# Shaping a nanobody against the baseplate plug gp18 domain

This site asks a binder to handle several kinds of chemistry at once: strand backbone that can accept and donate hydrogen bonds, oily leucines, and charged residues in strands and loops. The target is a cyanophage baseplate Pam3 plug gp18 domain-containing protein from Eubacteriales, possibly just one domain of it.

Target sequence: MTGYLLPVTGETWQVMTLDLSIGGEPFHAQAELRYLPAADQWFFSLWDHAAGELLVNMIPLICSRGEMNDLLRPFRHLRNGKGAGSLLCLRGTEEPSTRDPAGENLAEFRLLFLDEIPDEN

Starting nanobody: QVQLQESGGGLVQAGGSLRLTCALSERISSFFMVGWFRQPPGKEREFVASLFVESGITHYTDSVKGRFTISRDNAENTLYLQMNSLKTEDTAVYYCAALGGVSGSTNILEFYWGQGTQVTVSS

Backbone model:
């Protein structure tokens, strides 16, 4: 199992490529982060970079609180059931009242992409 | 080099308890995630429990929820798995695991594995 810590910045629109192996199959992914000021919310999108295909469109970044929250859980049917990996939004403190990522606090979070689904294996 | 060493495995009767210990060669605070996996006889290695080091968030596979507890002692650099109400299906080799940085990369994390400790639950 390999993890990838997404190299987030302060830019309101960020795109990065990920070279993954999910279910033993290569996955050349493109991750996108966008901040929408009207909602004060960060959103995540995922593309199959090689195919130029959008897999996950603009899901909100929600911080895990007390239990693991795999943001890609609804998308495990993709790629013929191999899924698109797991995405966790984790904060750097244990405080239970931590807000979700917003306009000024993204750097307080860690976005961990896992090439396997930890809660099923 | 990162090294993990499990201990505390053994033979136990169903309904009994056992505590596994993992000594890490590096501080737990240097890892992103620590956890336990197991390999039952004739099966693939499977997830048991994890702890995200910075946030303290824990997760358990459904079959062990309420019976197993992952914990740590940062001062002793040690990870624990408390296993209560053991069942024969908990029989496996248990592996300590840690997810941390790879030399030459700031964003790629790899799992480091222990050698495993045998847990056998008899009826």

All structures and outcomes here are model predictions, and experiments might show otherwise. Numbering is sequential along each chain, not an antibody scheme. Substitutions are made in the nanobody's running best, and residues belong to the nanobody unless marked as the target's.

## 1. Positions 32 and 109

The substitutions are F to L at position 32 and L to F at position 109. In CDR1, F32 rests against target L5, L90, R110 and L112; in CDR3, L109 contacts target G3 and pairs with its backbone.

Predicted binding is essentially unchanged, so the start remains the running best. The pose shifts: L32 has no lasting contact, while F109 keeps the pairing and reaches target L5, perhaps compensating.

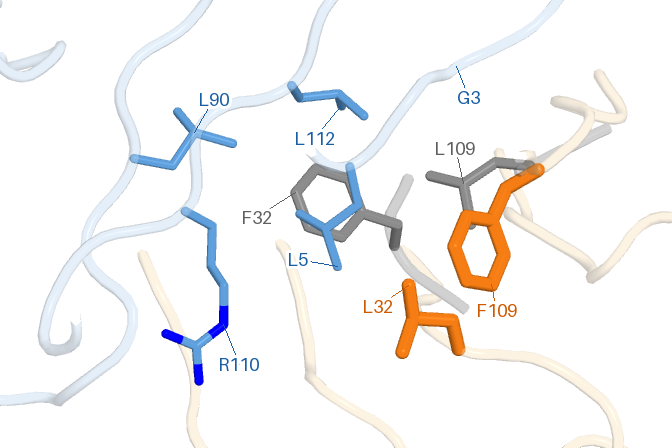
F32L and L109F near target G3, L5, L90, R110 and L112, with old side chains gray, new ones orange and target residues blue. In every panel, a dashed line is a polar contact in that particular model; the text goes by what most predictions agree on, which may be fewer bonds.

## 2. Positions 54 and 57

CDR2 takes E to K at position 54 and I to T at position 57. E54 contacts target G92 and forms a salt bridge with target R110; I57 grazes the target's S64–E67 loop.

The design underperforms in silico and has no reliable pose. Lysine may repel the arginine, but its effect is not isolated.

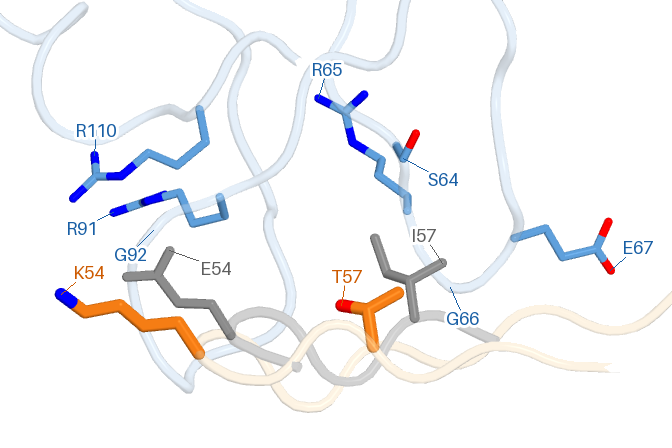
E54K and I57T with target S64–E67, R91, G92 and R110.

## 3. Positions 32 and 99

Here come F to R at position 32 and L to K at position 99. F32 covers the target's leucine patch, and CDR3's L99 touches target L112.

Predicted affinity is lower, and the placement is uncertain. Burying positive charges against leucines, near target R110, is plausibly costly.

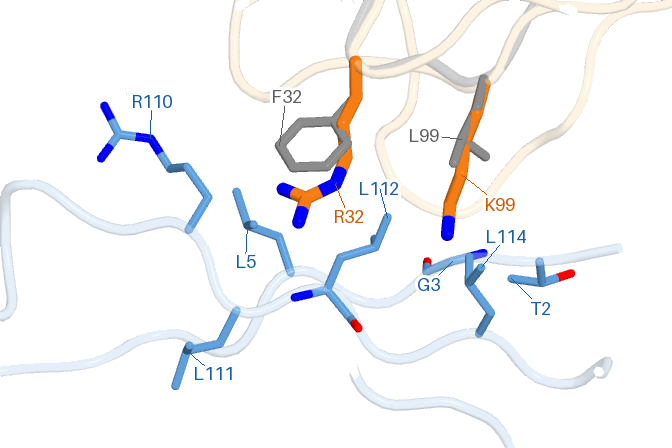
F32R and L99K laid onto the earlier pose, near target L5, R110 and L112.

## 4. Positions 109 and 110

This design has L to Y at position 109 and E to S at position 110. L109 pairs with target G3, and E110 hydrogen-bonds to target T2.

It is inferior by the score, with no trustworthy pose. Since phenylalanine was accommodated at 109, the added hydroxyl or the lost glutamate is a likelier cause than ring size.

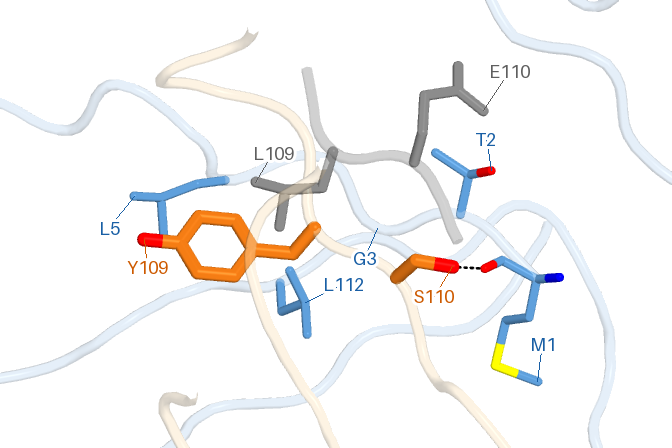
L109Y and E110S beside target M1, T2, G3 and L5.

## 5. Positions 52 and 55

CDR2 receives F to I at position 52 and S to N at position 55. F52 lies against target M68, L88 and L90, while S55 skims target R91, T93 and E94.

The predicted gain is large, making this the running best. I52 keeps target L90, N55 hydrogen-bonds to the backbone of target R91, and M33 meets target M68, although F32 leaves target L112. A smaller hydrophobe and a longer polar group may seat the loop better; the credit cannot be divided.

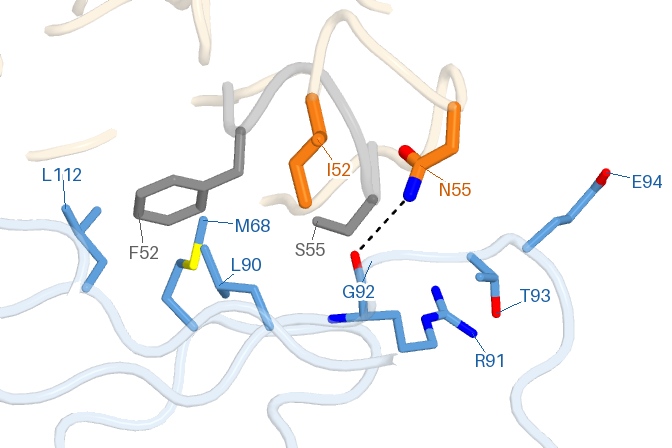
F52I and S55N among target M68, L90 and R91–E94.

## 6. Positions 54 and 108

Next are E to D at position 54, the salt-bridge partner of target R110, and I to A at position 108, which leans on target Y4.

Predicted binding is reduced. D54 hardly reaches the arginine, A108 still touches the tyrosine, and the M33 and E110 contacts disappear. Either shortened side chain could be responsible.

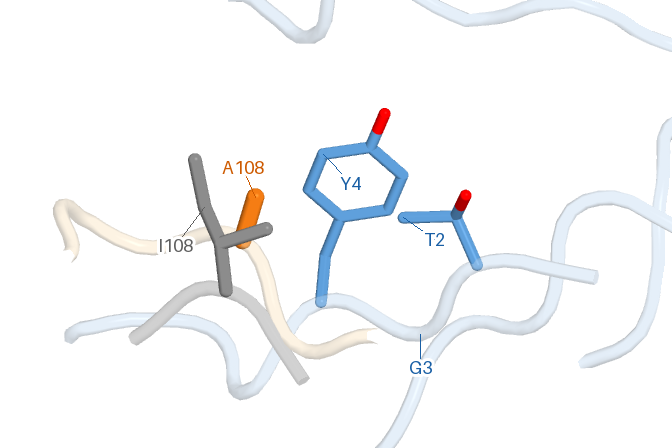
I108A beside target T2, G3 and Y4.

## 7. Position 54

The substitution is E to W at position 54, again replacing the partner of target R110.

The predicted loss is large. W54 lies against target G92 and R110, and I57 reaches target E95. This bulky ring apparently offers too little in exchange for the salt bridge.

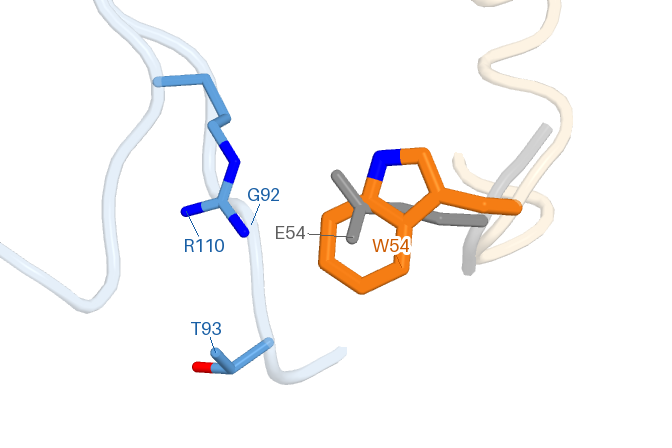
E54W near target G92, T93 and R110.

## 8. Position 106

CDR3 takes T to S at position 106, where threonine has no persistent target contact.

The design is level by the score and is not kept. S106 only brushes target L5, suggesting the lost methyl matters little.

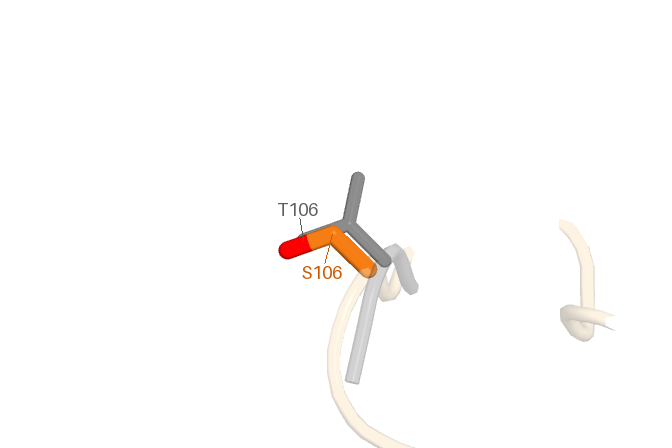
T106S, with no target residue close enough to draw.

## 9. Positions 32 and 57

This design combines F to P at position 32 with I to T at position 57. F32 contacts target L5, L90 and R110; I57 now rests on target R91.

Predicted affinity is far lower, and no dependable pose emerges. Proline could distort CDR1, though I57T, also present in design 2, may contribute.

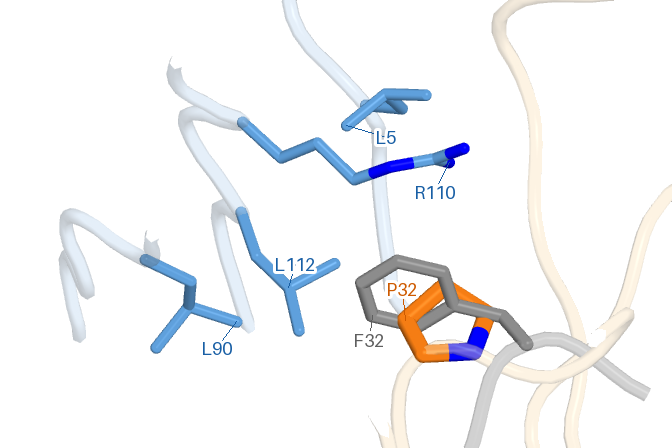
F32P near target L5, L90, R110 and L112.

## 10. Position 58

CDR2 has T to S at position 58, which scarcely touches target G66.

Predicted binding is about the same, and the running best stands. S58 grazes target R65 instead, consistent with a peripheral side chain.

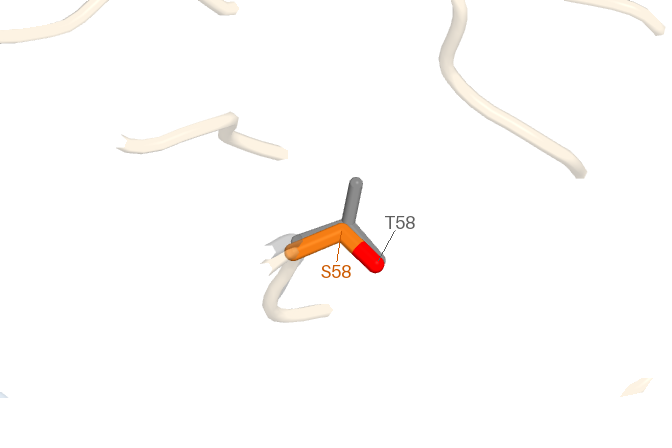
T58S, with no target residue near enough to show.

## 11. Position 107

The substitution is N to Y at position 107, whose backbone pairs with target L5.

It underperforms in silico. Y107 preserves the pairing and adds contact with target P7, so the contacts do not explain the loss.

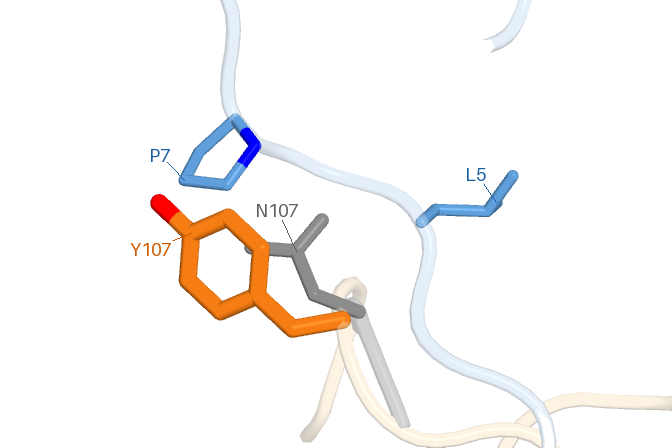
N107Y beside target L5 and P7.

## 12. Position 54

Now comes E to Y at position 54, facing target R110.

Predicted affinity holds roughly steady, and glutamate stays. Y54 contacts target G92 and hydrogen-bonds to the backbone of target R91. That bond, which tryptophan did not make, may offset the missing salt bridge.

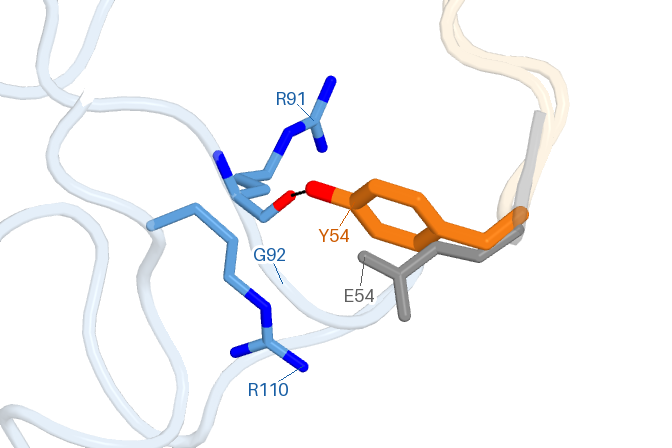
E54Y with target R91, G92 and R110.

## 13. Position 101

CDR3 receives G to Y at position 101, where glycine makes no stable contact.

The design is superior by the score and becomes the running best. Y101 and N107 both settle against target L5, while E110 loses its bond to target T2. Covering the leucine more fully probably helps.

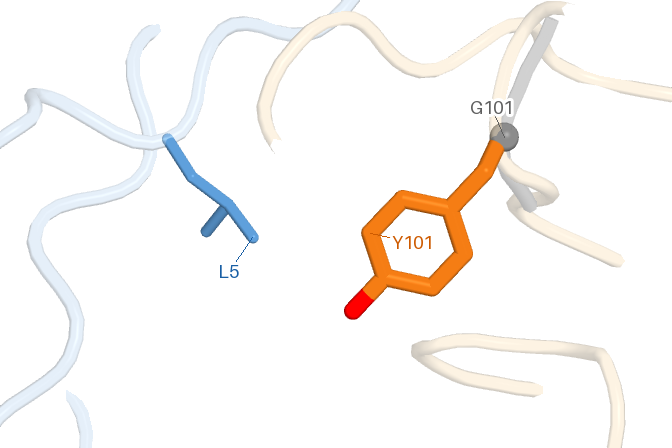
G101Y beside target L5.

## 14. Positions 109 and 111

The substitutions are L to R at position 109 and F to L at position 111. L109 touches target G3 and L5, and F111 touches target M1 and L114; their backbones pair with target G3 and M1, respectively.

Predicted binding is sharply reduced, with the pose unresolved. Arginine may suit this nonpolar spot poorly, though the pair alone cannot establish that.

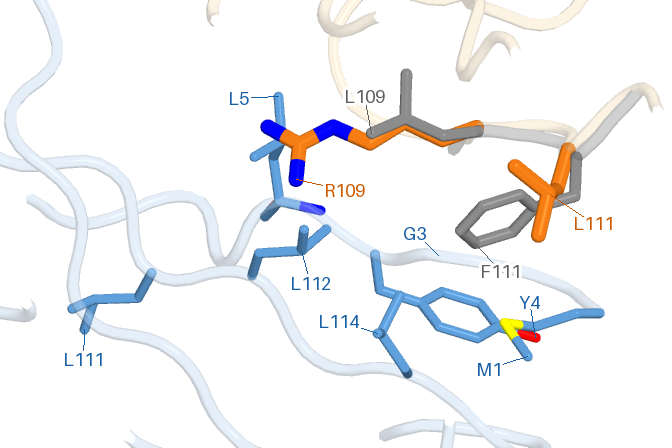
L109R and F111L laid onto the earlier pose, near target M1, G3, L5 and L114.

## 15. Positions 50 and 58

CDR2 takes S to E at position 50 and T to V at position 58, which lightly touch target M68 and R65, respectively.

The result is a near tie in silico and is not carried forward. Both new residues remain marginal. Framework contacts shift toward target I117 and D119, and H59 loses its bond to target R65; these exchanges may cancel.

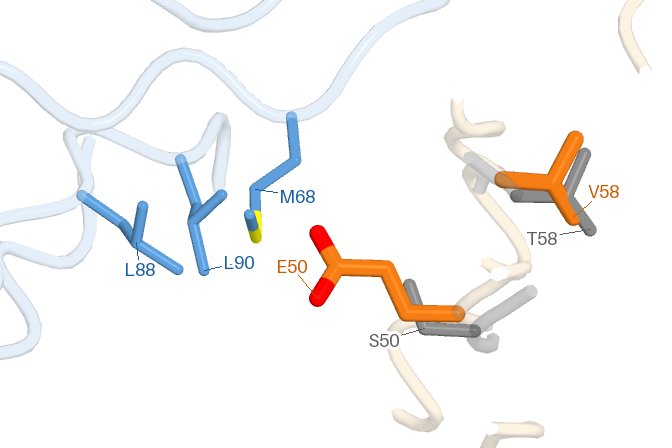
S50E and T58V with target M68, L88 and L90.

## 16. Positions 99 and 101

This design has L to I at position 99, which contacts target L112, and Y to D at position 101, which contacts target L5.

It is far inferior by the score. Neither replacement holds a contact, despite a new salt bridge between R38 and target E120. Uncovering the leucines and placing a charge nearby is a likely cause.

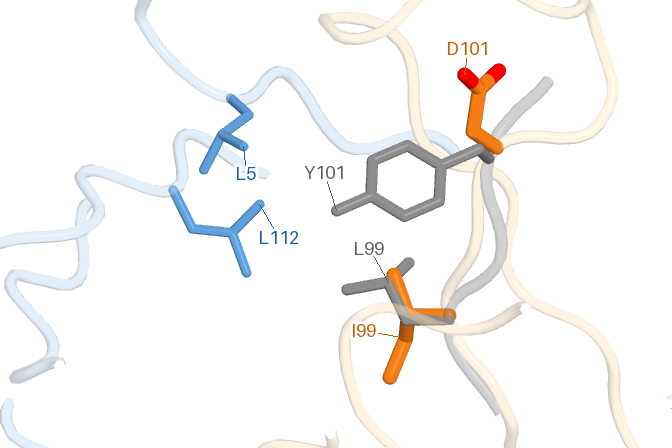
L99I and Y101D near target L5 and L112.

## 17. Positions 55 and 107

Here are N to Q at position 55 and N to T at position 107. N55 hydrogen-bonds to the backbone of target R91 and G92; N107 pairs with target L5, also bonding and packing through its side chain.

The outcome is a predicted loss. Q55 loses its bonds, T107 retains only backbone pairing, and E54's salt bridge breaks. Asparagine's geometry may matter at either position or both.

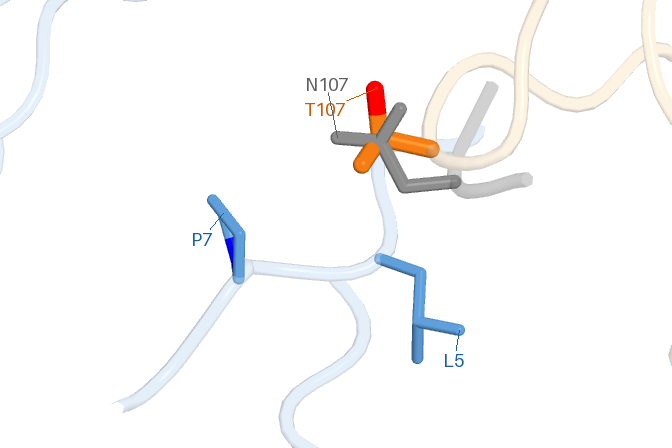
N107T beside target L5 and P7.

## 18. Positions 31 and 111

The substitutions are F to Y at position 31, a CDR1 residue without steady contact, and F to L at position 111, which touches target M1 and L114.

The design outperforms the running best in silico and replaces it. Y31 stays off the target; L111 keeps its pairing and packing with target M1 but leaves target L114, and L99 leaves target L112. These contacts do not explain the gain. Leucine's acceptance here does point toward L109R as the problem in design 14.

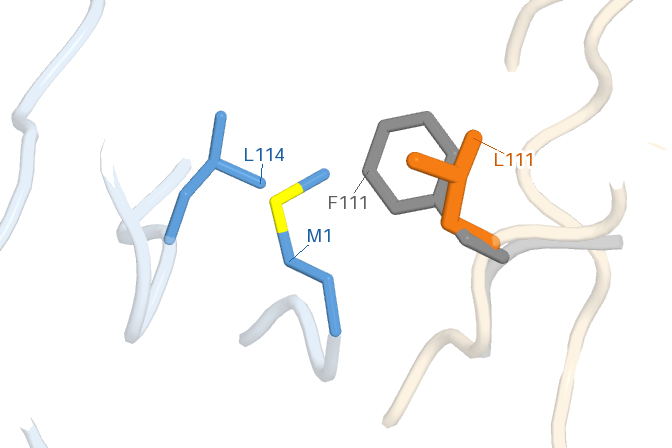
F111L with target M1 and L114.

## The resulting nanobody

Design 18 is the overall best, carrying F31Y, F52I, S55N, G101Y and F111L. Its predicted binding is much improved over the start, and its modelled interface is confident.

Final sequence: QVQLQESGGGLVQAGGSLRLTCALSERISSYFMVGWFRQPPGKEREFVASLIVENGITHYTDSVKGRFTISRDNAENTLYLQMNSLKTEDTAVYYCAALGYVSGSTNILELYWGQGTQVTVSS

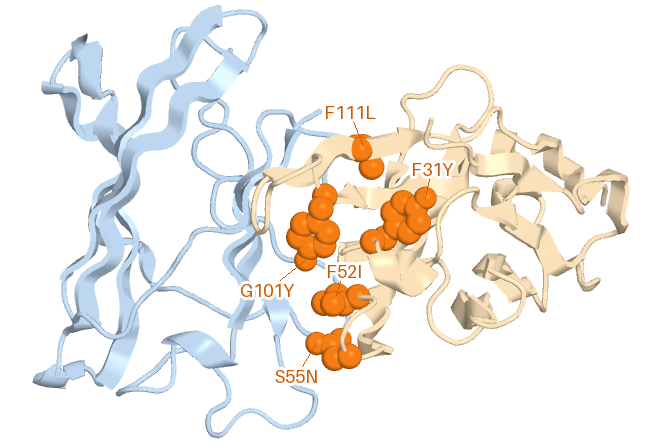
The final complex, with the target pale blue, the nanobody pale orange and side chains that differ from the start as orange spheres.

## What this target wants

The predictions favor a CDR3 that pairs its backbone, at positions 107, 109 and 111, with target L5, G3 and M1. They favor asparagine at 107, nonpolar residues at 108, 109 and 111, and F32 and I52 over the target's leucines. Tyrosine is preferred at 101, although its contact is not evident in the final model.

In CDR2, the favored arrangement has N55 bonding to target R91's backbone and E54 meeting target R110, with tyrosine a comparable alternative at 54. I57 rests on target R91, while H59 and Y60 hold the target's S64–M68 loop. Positions 58 and 106 tolerate small changes.

The predictions disfavor tryptophan at 54 and tyrosine at 107. Paired substitutions also caution, less conclusively, against charges at 32, 99, 101 and 109, proline at 32, and lysine or aspartate at 54.